# Mutating a minibinder against a Bacillota ADP-ribose pyrophosphatase

Target ADP-ribose pyrophosphatase: MSEEVKRIGRDLAYEGTVIKVYKDHMKFANGNTAEWDFIHHDGAAAVVPVMDDGKILMVTQYRNALERDTLEIPAGKLDAPGEPGIECASRELEEETGYRSEHLEWLITLRTTVAFCDEKIDIYVAKNLIPSHQHLDEDEFINVGAYTIAELRKKIYSGEIEDSKTVAALLAYADKYGK

Starting 94-residue minibinder: GVTLKEIDEILEKLAEDVAAGKAGQERVIKYAKILGIMLRKRFKKTEKRKDALMALIQIQIAASGDDFDKAEAAKKLDEFIEALKLLKEEEAAQ

The predicted pose of the binder on its target:
Amino acid sequence: MSEEVKRIGRDLAYEGTVIKVYKDHMKFANGNTAEWDFIHHDGAAAVVPVMDDGKILMVTQYRNALERDTLEIPAGKLDAPGEPGIECASRELEEETGYRSEHLEWLITLRTTVAFCDEKIDIYVAKNLIPSHQHLDEDEFINVGAYTIAELRKKIYSGEIEDSKTVAALLAYADKYGK
Amino acid sequence: GVTLKEIDEILEKLAEDVAAGKAGQERVIKYAKILGIMLRKRFKKTEKRKDALMALIQIQIAASGDDFDKAEAAKKLDEFIEALKLLKEEEAAQ
Repeated sequence: MSEEVKRIGRDLAYEGTVIKVYKDHMKFANGNTAEWDFIHHDGAAAVVPVMDDGKILMVTQYRNALERDTLEIPAGKLDAPGEPGIECASRELEEETGYRSEHLEWLITLRTTVAFCDEKIDIYVAKNLIPSHQHLDEDEFINVGAYTIAELRKKIYSGEIEDSKTVAALLAYADKYGK
Repeated sequence: GVTLKEIDEILEKLAEDVAAGKAGQERVIKYAKILGIMLRKRFKKTEKRKDALMALIQIQIAASGDDFDKAEAAKKLDEFIEALKLLKEEEAAQ
């Protein structure tokens, strides 16, 4: 049975560098009210970079939220609201791995945490990778590695890879491309 | 600061571990990262520094995963050594 609900107010509680946190004031058809947490995130793009031998380029990044390194696909926040995801994915691939591609194809789009966050991640597959160092000096040195999809699947199911966009992207890639 | 002697000492360790193949895999990845950090601290942002950093990334790529590509890692190590030589020469000429 569905309930009719409306947002009747939204108050900014905290404005951070990356996210904004709100308190949403909700009203239900029966007259009851509630306060819901809402986190706004401008969105991101990510890429599954496929090397000529079929291995996938991965990056190791320190994630402060977990206080440790994680193994992930290259990804980054949109530079501005409305930036096309494919442009962001292409840029982040080059910045994080030193490789570029002119062959990006959309794979899947994720909403990472729909219960209280509107973050969207557009995910692409990149093929025909070409070494490029135009942006290597703009970021911290990121640990880059190449893995077979079989190795990555094993890491996913053992729990070594926990990052949600990475798990979803790698499994979607494997399923779509028969790997 | 970071000295050329310190860089050369880490390079020697990297070379030993590349030669060790799979047995040296974790140390290859570690020393390539350390060298990348050292180059960024020691040398100015130049095209030659970028070349050296890219060679280090390619060593990590060759050394990652279950299928450590020792021949490719050794090839990229040779490329790094040459890039580092040119980077040192660039600095000395300034």

The site combines target strands, including N143 to Y147, with loops around Y99 and from P131 to F141. The binder's third helix lays M54, I57 and I61 against it, while the second helix and the loop after it face an acidic stretch around target D137. All structures and outcomes here are computed predictions of the interface, not measurements. Each variant is compared with the parent sequence, the best design up to that point.

## A32L and K45R

If we swap in A32L and K45R, is the binder predicted to hold the target any differently?

Yes, its predicted hold loosens. In the second helix, L32 only grazes target F141, where alanine had no steady contact. In the loop, K45 rested against target D137, but R45 hardly reaches it. Neither larger side chain finds a firm partner, and either could be responsible.

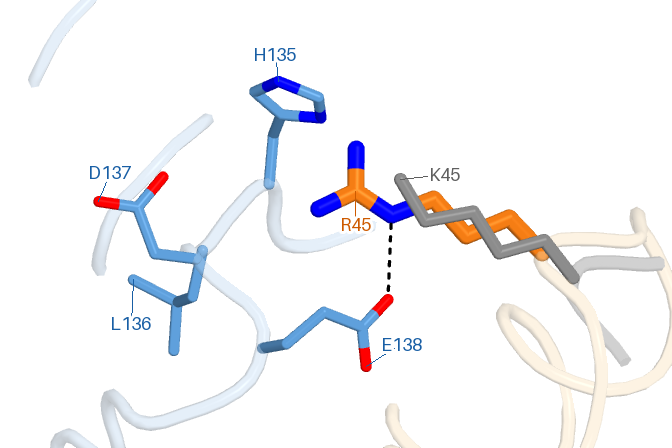
K45R near target H135 to E138, with the old side chain gray, the new one orange and target residues blue. The close-ups each come from a single predicted structure, whose polar contacts are dashed; the text goes by what most predictions agree on, which may be fewer bonds.

## A20K and R40K

True or false: A20K with R40K makes a weaker binder in the model.

False; predicted binding barely shifts. Position 20, in the first helix, has no steady target contact either way. In the second helix, R40 hydrogen-bonds to the backbone of target L136 and D139, and lysine keeps only the D139 bond. That seems to suffice here, but the parent sequence stays.

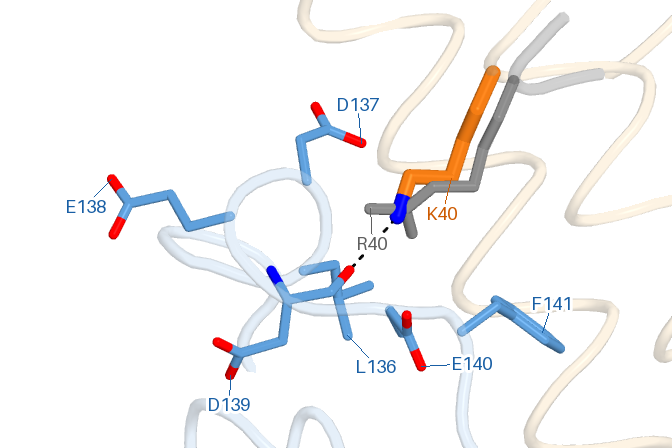
R40K beside target residues L136 to F141.

## A32E and R49Q

What would you expect A32E and R49Q to do to binding strength, if anything?

Probably nothing, the prediction says. E32 just brushes target N143, and neutral Q49, in the third helix, gives up arginine's salt bridge to target D137. Meanwhile binder I37 meets target F141, and binder R40 and I57 reach target Q134. These gains may offset the loss, or the bridge may matter little. Neither mutation is kept.

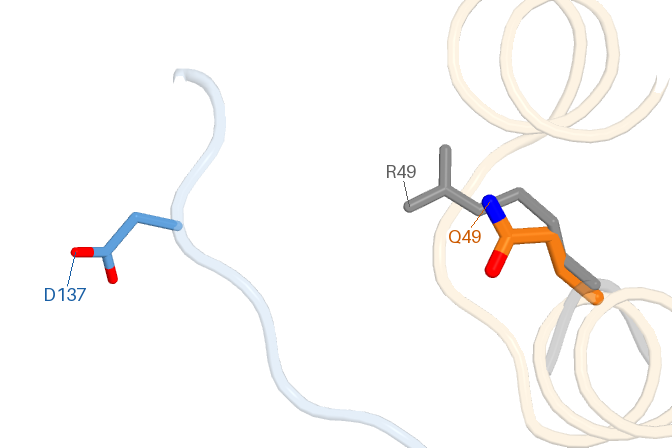
R49Q with target D137.

## K45R and Q58W

Do K45R and Q58W leave predicted binding unchanged?

No, it falls sharply, and the model cannot place the binder reliably. In the parent sequence, K45 lies against target D137 and third-helix Q58 hydrogen-bonds to target Y99. K45R appeared earlier without wrecking the complex, so suspicion falls on tryptophan, which may be too bulky for this polar contact.

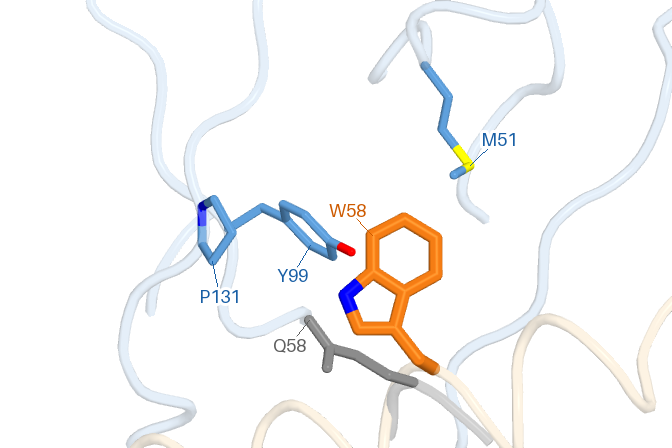
Q58W near target M51, Y99 and P131.

## D51H and D67Y

Is modelled binding preserved, improved or reduced following D51H and D67Y?

Reduced. The binder's H51, in the third helix, keeps aspartate's hydrogen bond to target H133 and also leans against it. Loop residue Y67 removes a negative charge near target E151 but scarcely contacts it. Both changes look harmless, and although binder M54 loses target G98, the contacts offer no clear explanation.

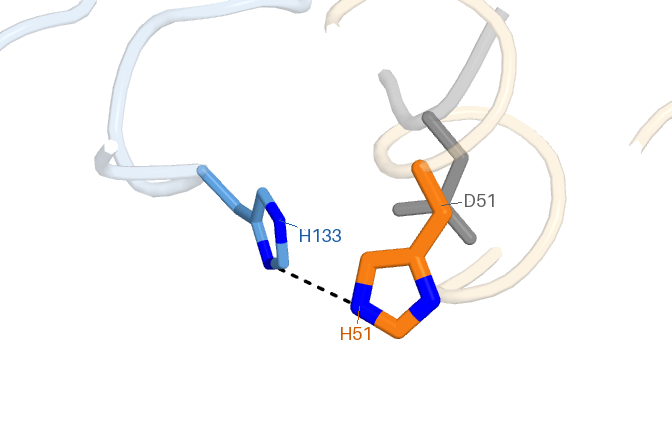
D51H next to target H133.

## G24A and K45E

With G24A and K45E swapped in, does the predicted hold change?

Yes, the binder is predicted to hold on better. Loop position 24 makes no steady target contact before or after. E45 leaves target D137, as a like charge might, and lightly touches target H135. Binder R49 loses its salt bridge, while binder I37 and I57 gain target F141 and Q134, respectively. Similar shifts accompanied an unchanged result earlier, so they do not fully explain this gain. Both mutations enter the parent sequence.

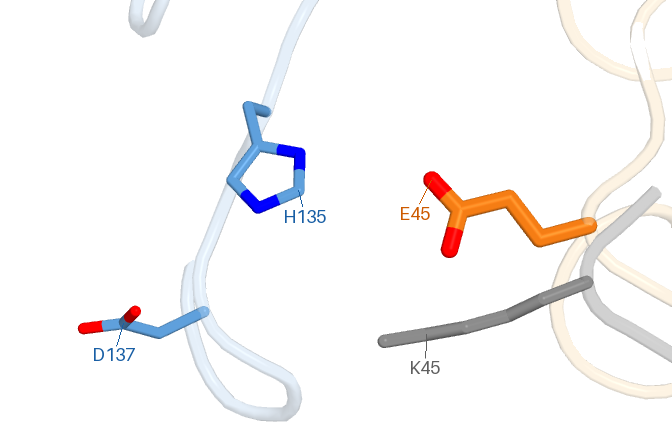
K45E with target H135 and D137.

## E45D and M54L

True or false: E45D with M54L weakens predicted binding.

True. D45 skims target H135 much as glutamate did. In the third helix, M54 spans target G98, Y99 and P131, whereas L54 retains only G98. Branched leucine probably cannot match methionine's flexible reach, though its effect is not isolated.

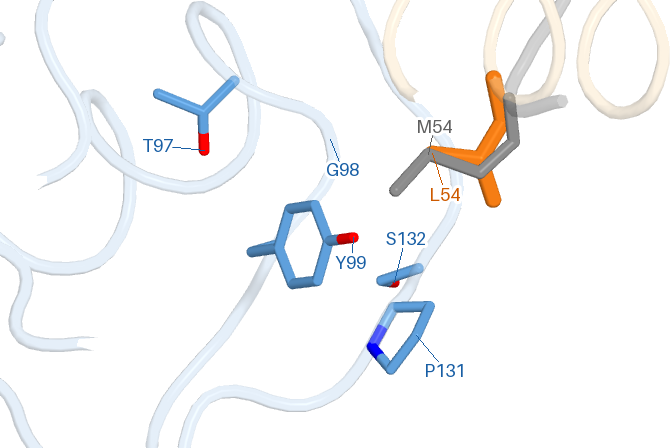
M54L among target T97 to Y99, P131 and S132.

## I57L and D67Q

How would you expect I57L and D67Q to affect binding strength?

The prediction is a large drop. Binder L57 touches target Q134 and V144 just as isoleucine did, and Q67 removes a like charge near target E151 while making little contact. Binder I37 loses target F141. Leucine's different branching may shift the helices, but the contacts alone do not account for so large a loss.

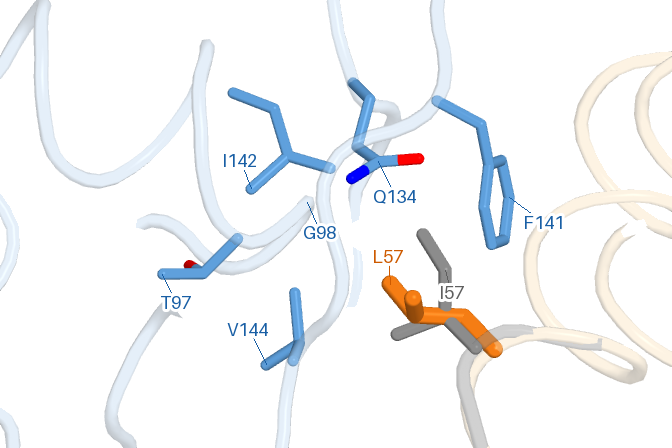
I57L with target Q134, F141 and V144 among its neighbors.

## Q58E and A71E

Is computed binding unchanged by Q58E and A71E?

No, it goes up. E58 keeps the hydrogen bond to target Y99, and a charged carboxylate may be a better acceptor for the tyrosine hydroxyl. Position 71, in the fourth helix, has no steady target contact as either residue. Binder R40 also gains bonds to the backbone of target D137 and E140. Credit belongs to the pair, and both are carried forward.

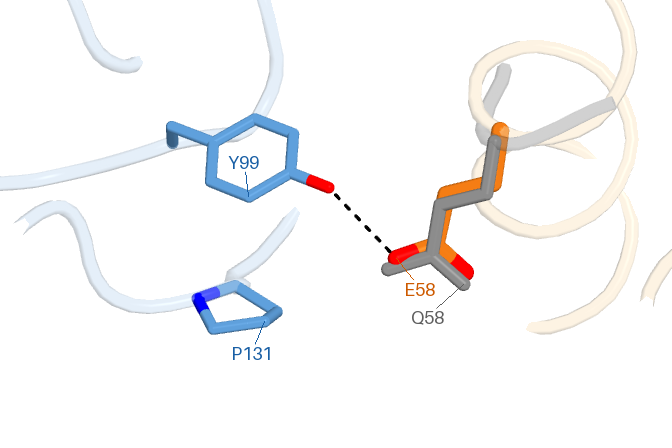
Q58E beside target Y99 and P131.

## R40K and E58F

Do R40K and E58F preserve, improve or reduce predicted binding?

They greatly reduce it, leaving no trustworthy binding position. In the parent sequence, R40 bonds to the backbone of target D137, E138 and E140, and E58 bonds to target Y99. Lysine was tolerated at 40 in an earlier design, so phenylalanine, which cannot make that bond to Y99, is the likelier cause.

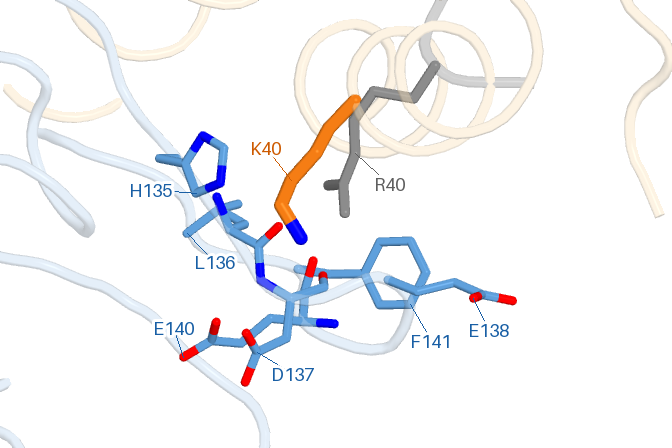
R40K near target H135 to E138, E140 and F141, with the variant laid onto the earlier design's pose.

## R40Q and E58I

If we swap in R40Q and E58I, does the modelled hold differ?

Yes, it is far weaker, and again no reliable complex emerges. Glutamine lacks arginine's reach and charge for the acidic target loop, and isoleucine cannot hydrogen-bond to target Y99. Either could hurt, but all three hydrophobic replacements at 58 coincide with this result.

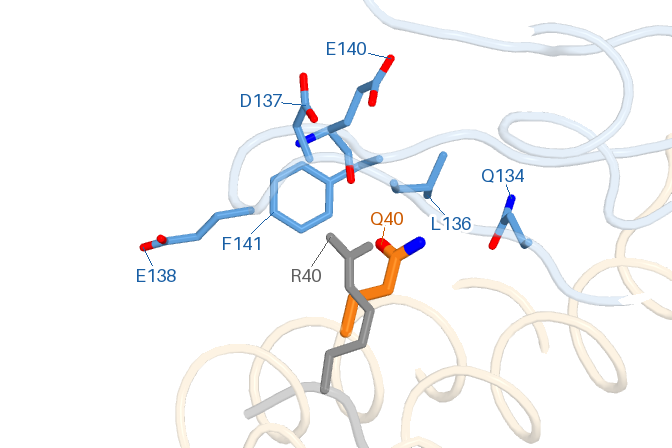
R40Q near target Q134, L136 to E138, E140 and F141, with the variant overlaid on the earlier design's pose.

## K33G and G36N

True or false: K33G with G36N gives a weaker binder in the prediction.

False, predicted binding strengthens. Both sit in the second helix. Position 33 trades a faint contact with target D69 for one with N143, while N36 hydrogen-bonds to target Q134, where glycine had no steady contact. Binder I29 and Q60 now engage target N143, perhaps because removing the lysine makes room. Both mutations join the parent sequence.

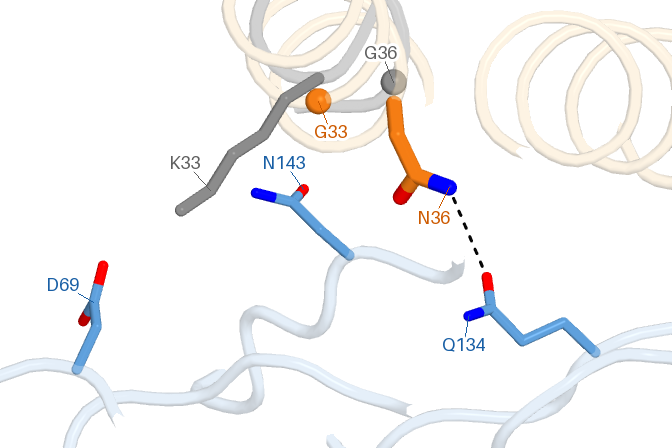
K33G and G36N with target D69, Q134 and N143.

## I57M and G65M

What should we expect I57M and G65M to do to binding?

Weaken it greatly, by the model's account. Binder M57 keeps target V144 but exchanges Q134 for T97, G98 and Y99. In the loop, G65 skimmed target A146, Y147 and E151, whereas M65 rests against target K55. More contact need not mean a better fit: the methionines may displace the helix or strain the loop.

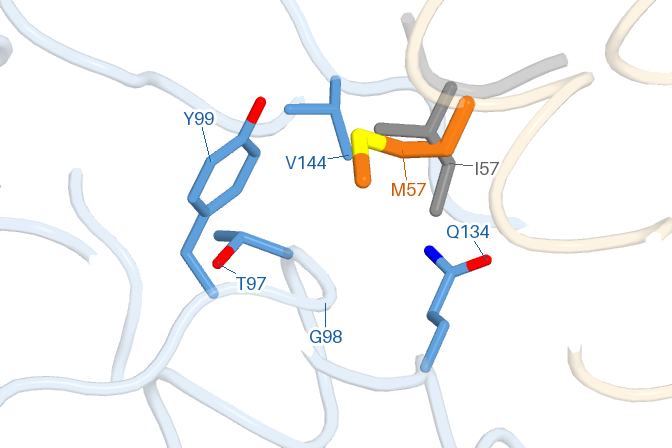
I57M among target T97 to Y99, Q134 and V144.

## M54L and Q60K

Do M54L and Q60K leave modelled binding as it was?

No, it drops steeply. L54 keeps only target P131 of methionine's three partners. In the third helix, K60 still hydrogen-bonds to target N143 but loses glutamine's bond to the target V144 backbone, and binder I29 leaves N143. Glutamine's amide both donates and accepts hydrogen bonds, which may suit this strand better than lysine, a donor only.

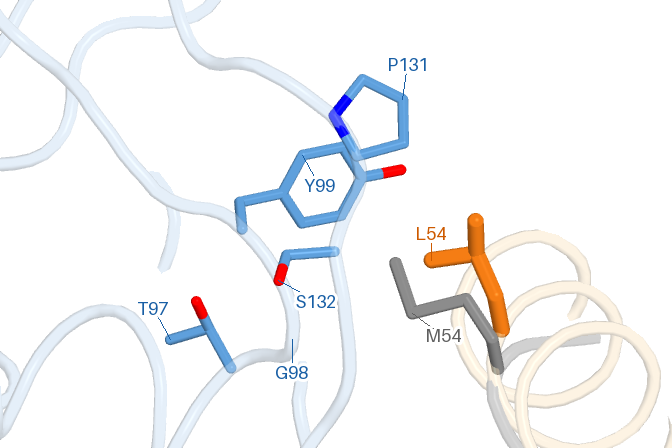
M54L near target T97 to Y99, P131 and S132.

## I57V and Q60R

Is predicted binding preserved, improved or reduced after I57V and Q60R?

Reduced. The smaller V57 still meets target Q134 and V144. R60 lies against target N143 but makes neither of glutamine's hydrogen bonds, and binder I29, N36 and E45 lose their target partners. Arginine may fit the strand poorly, though valine could share the blame.

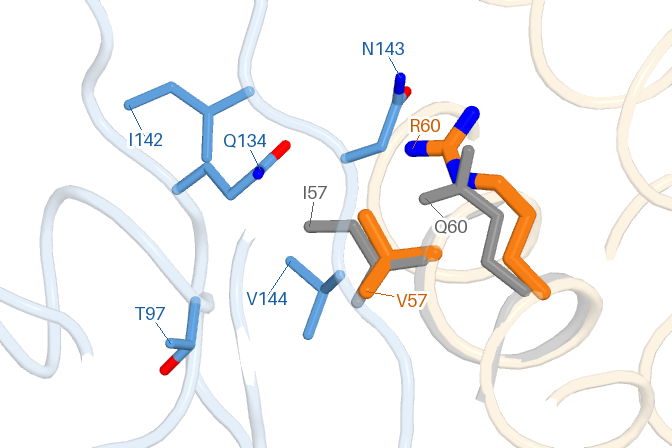
I57V and Q60R with target T97, Q134 and I142 to V144.

## What this target wants from a binder

The best design carries G24A, K33G, G36N, K45E, Q58E and A71E. Its predicted binding is far better than that of the starting design, and its interface is modelled with confidence.

Its sequence is: GVTLKEIDEILEKLAEDVAAGKAAQERVIKYAGILNIMLRKRFKETEKRKDALMALIEIQIAASGDDFDKEEAAKKLDEFIEALKLLKEEEAAQ

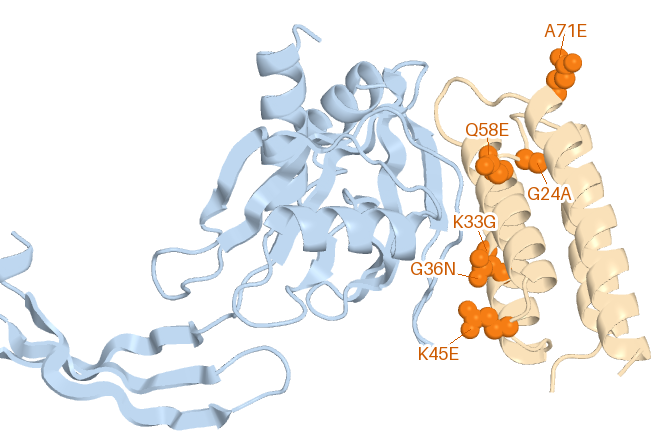
The final complex, with the target pale blue, the binder pale orange and side chains that differ from the start as orange spheres.

Since mutations came in pairs, single-position preferences are inferences. The predictions favor a hydrophobic core on the binder's third helix: flexible M54 across target G98, Y99 and P131, branched I57 against target Q134 and V144, and I61, never varied, against target M51, L57, Y99 and V144.

Around that core, they favor well-matched polar side chains: glutamate or glutamine at 58 for target Y99, and Q60 for target N143 and the V144 backbone. Binder N36, E45 and D51 bond to target Q134, H135 and H133, respectively, with G33 leaving space nearby. A positive side chain at 40 suits the acidic loop's backbone, while the salt bridge from binder R49 appears dispensable.

Above all, the predictions argue against hydrophobic residues at 58. They also disfavor variants with leucine at 54, replacements for I57, or positive charges at 60, and show no gain from the variants that neutralize binder D67.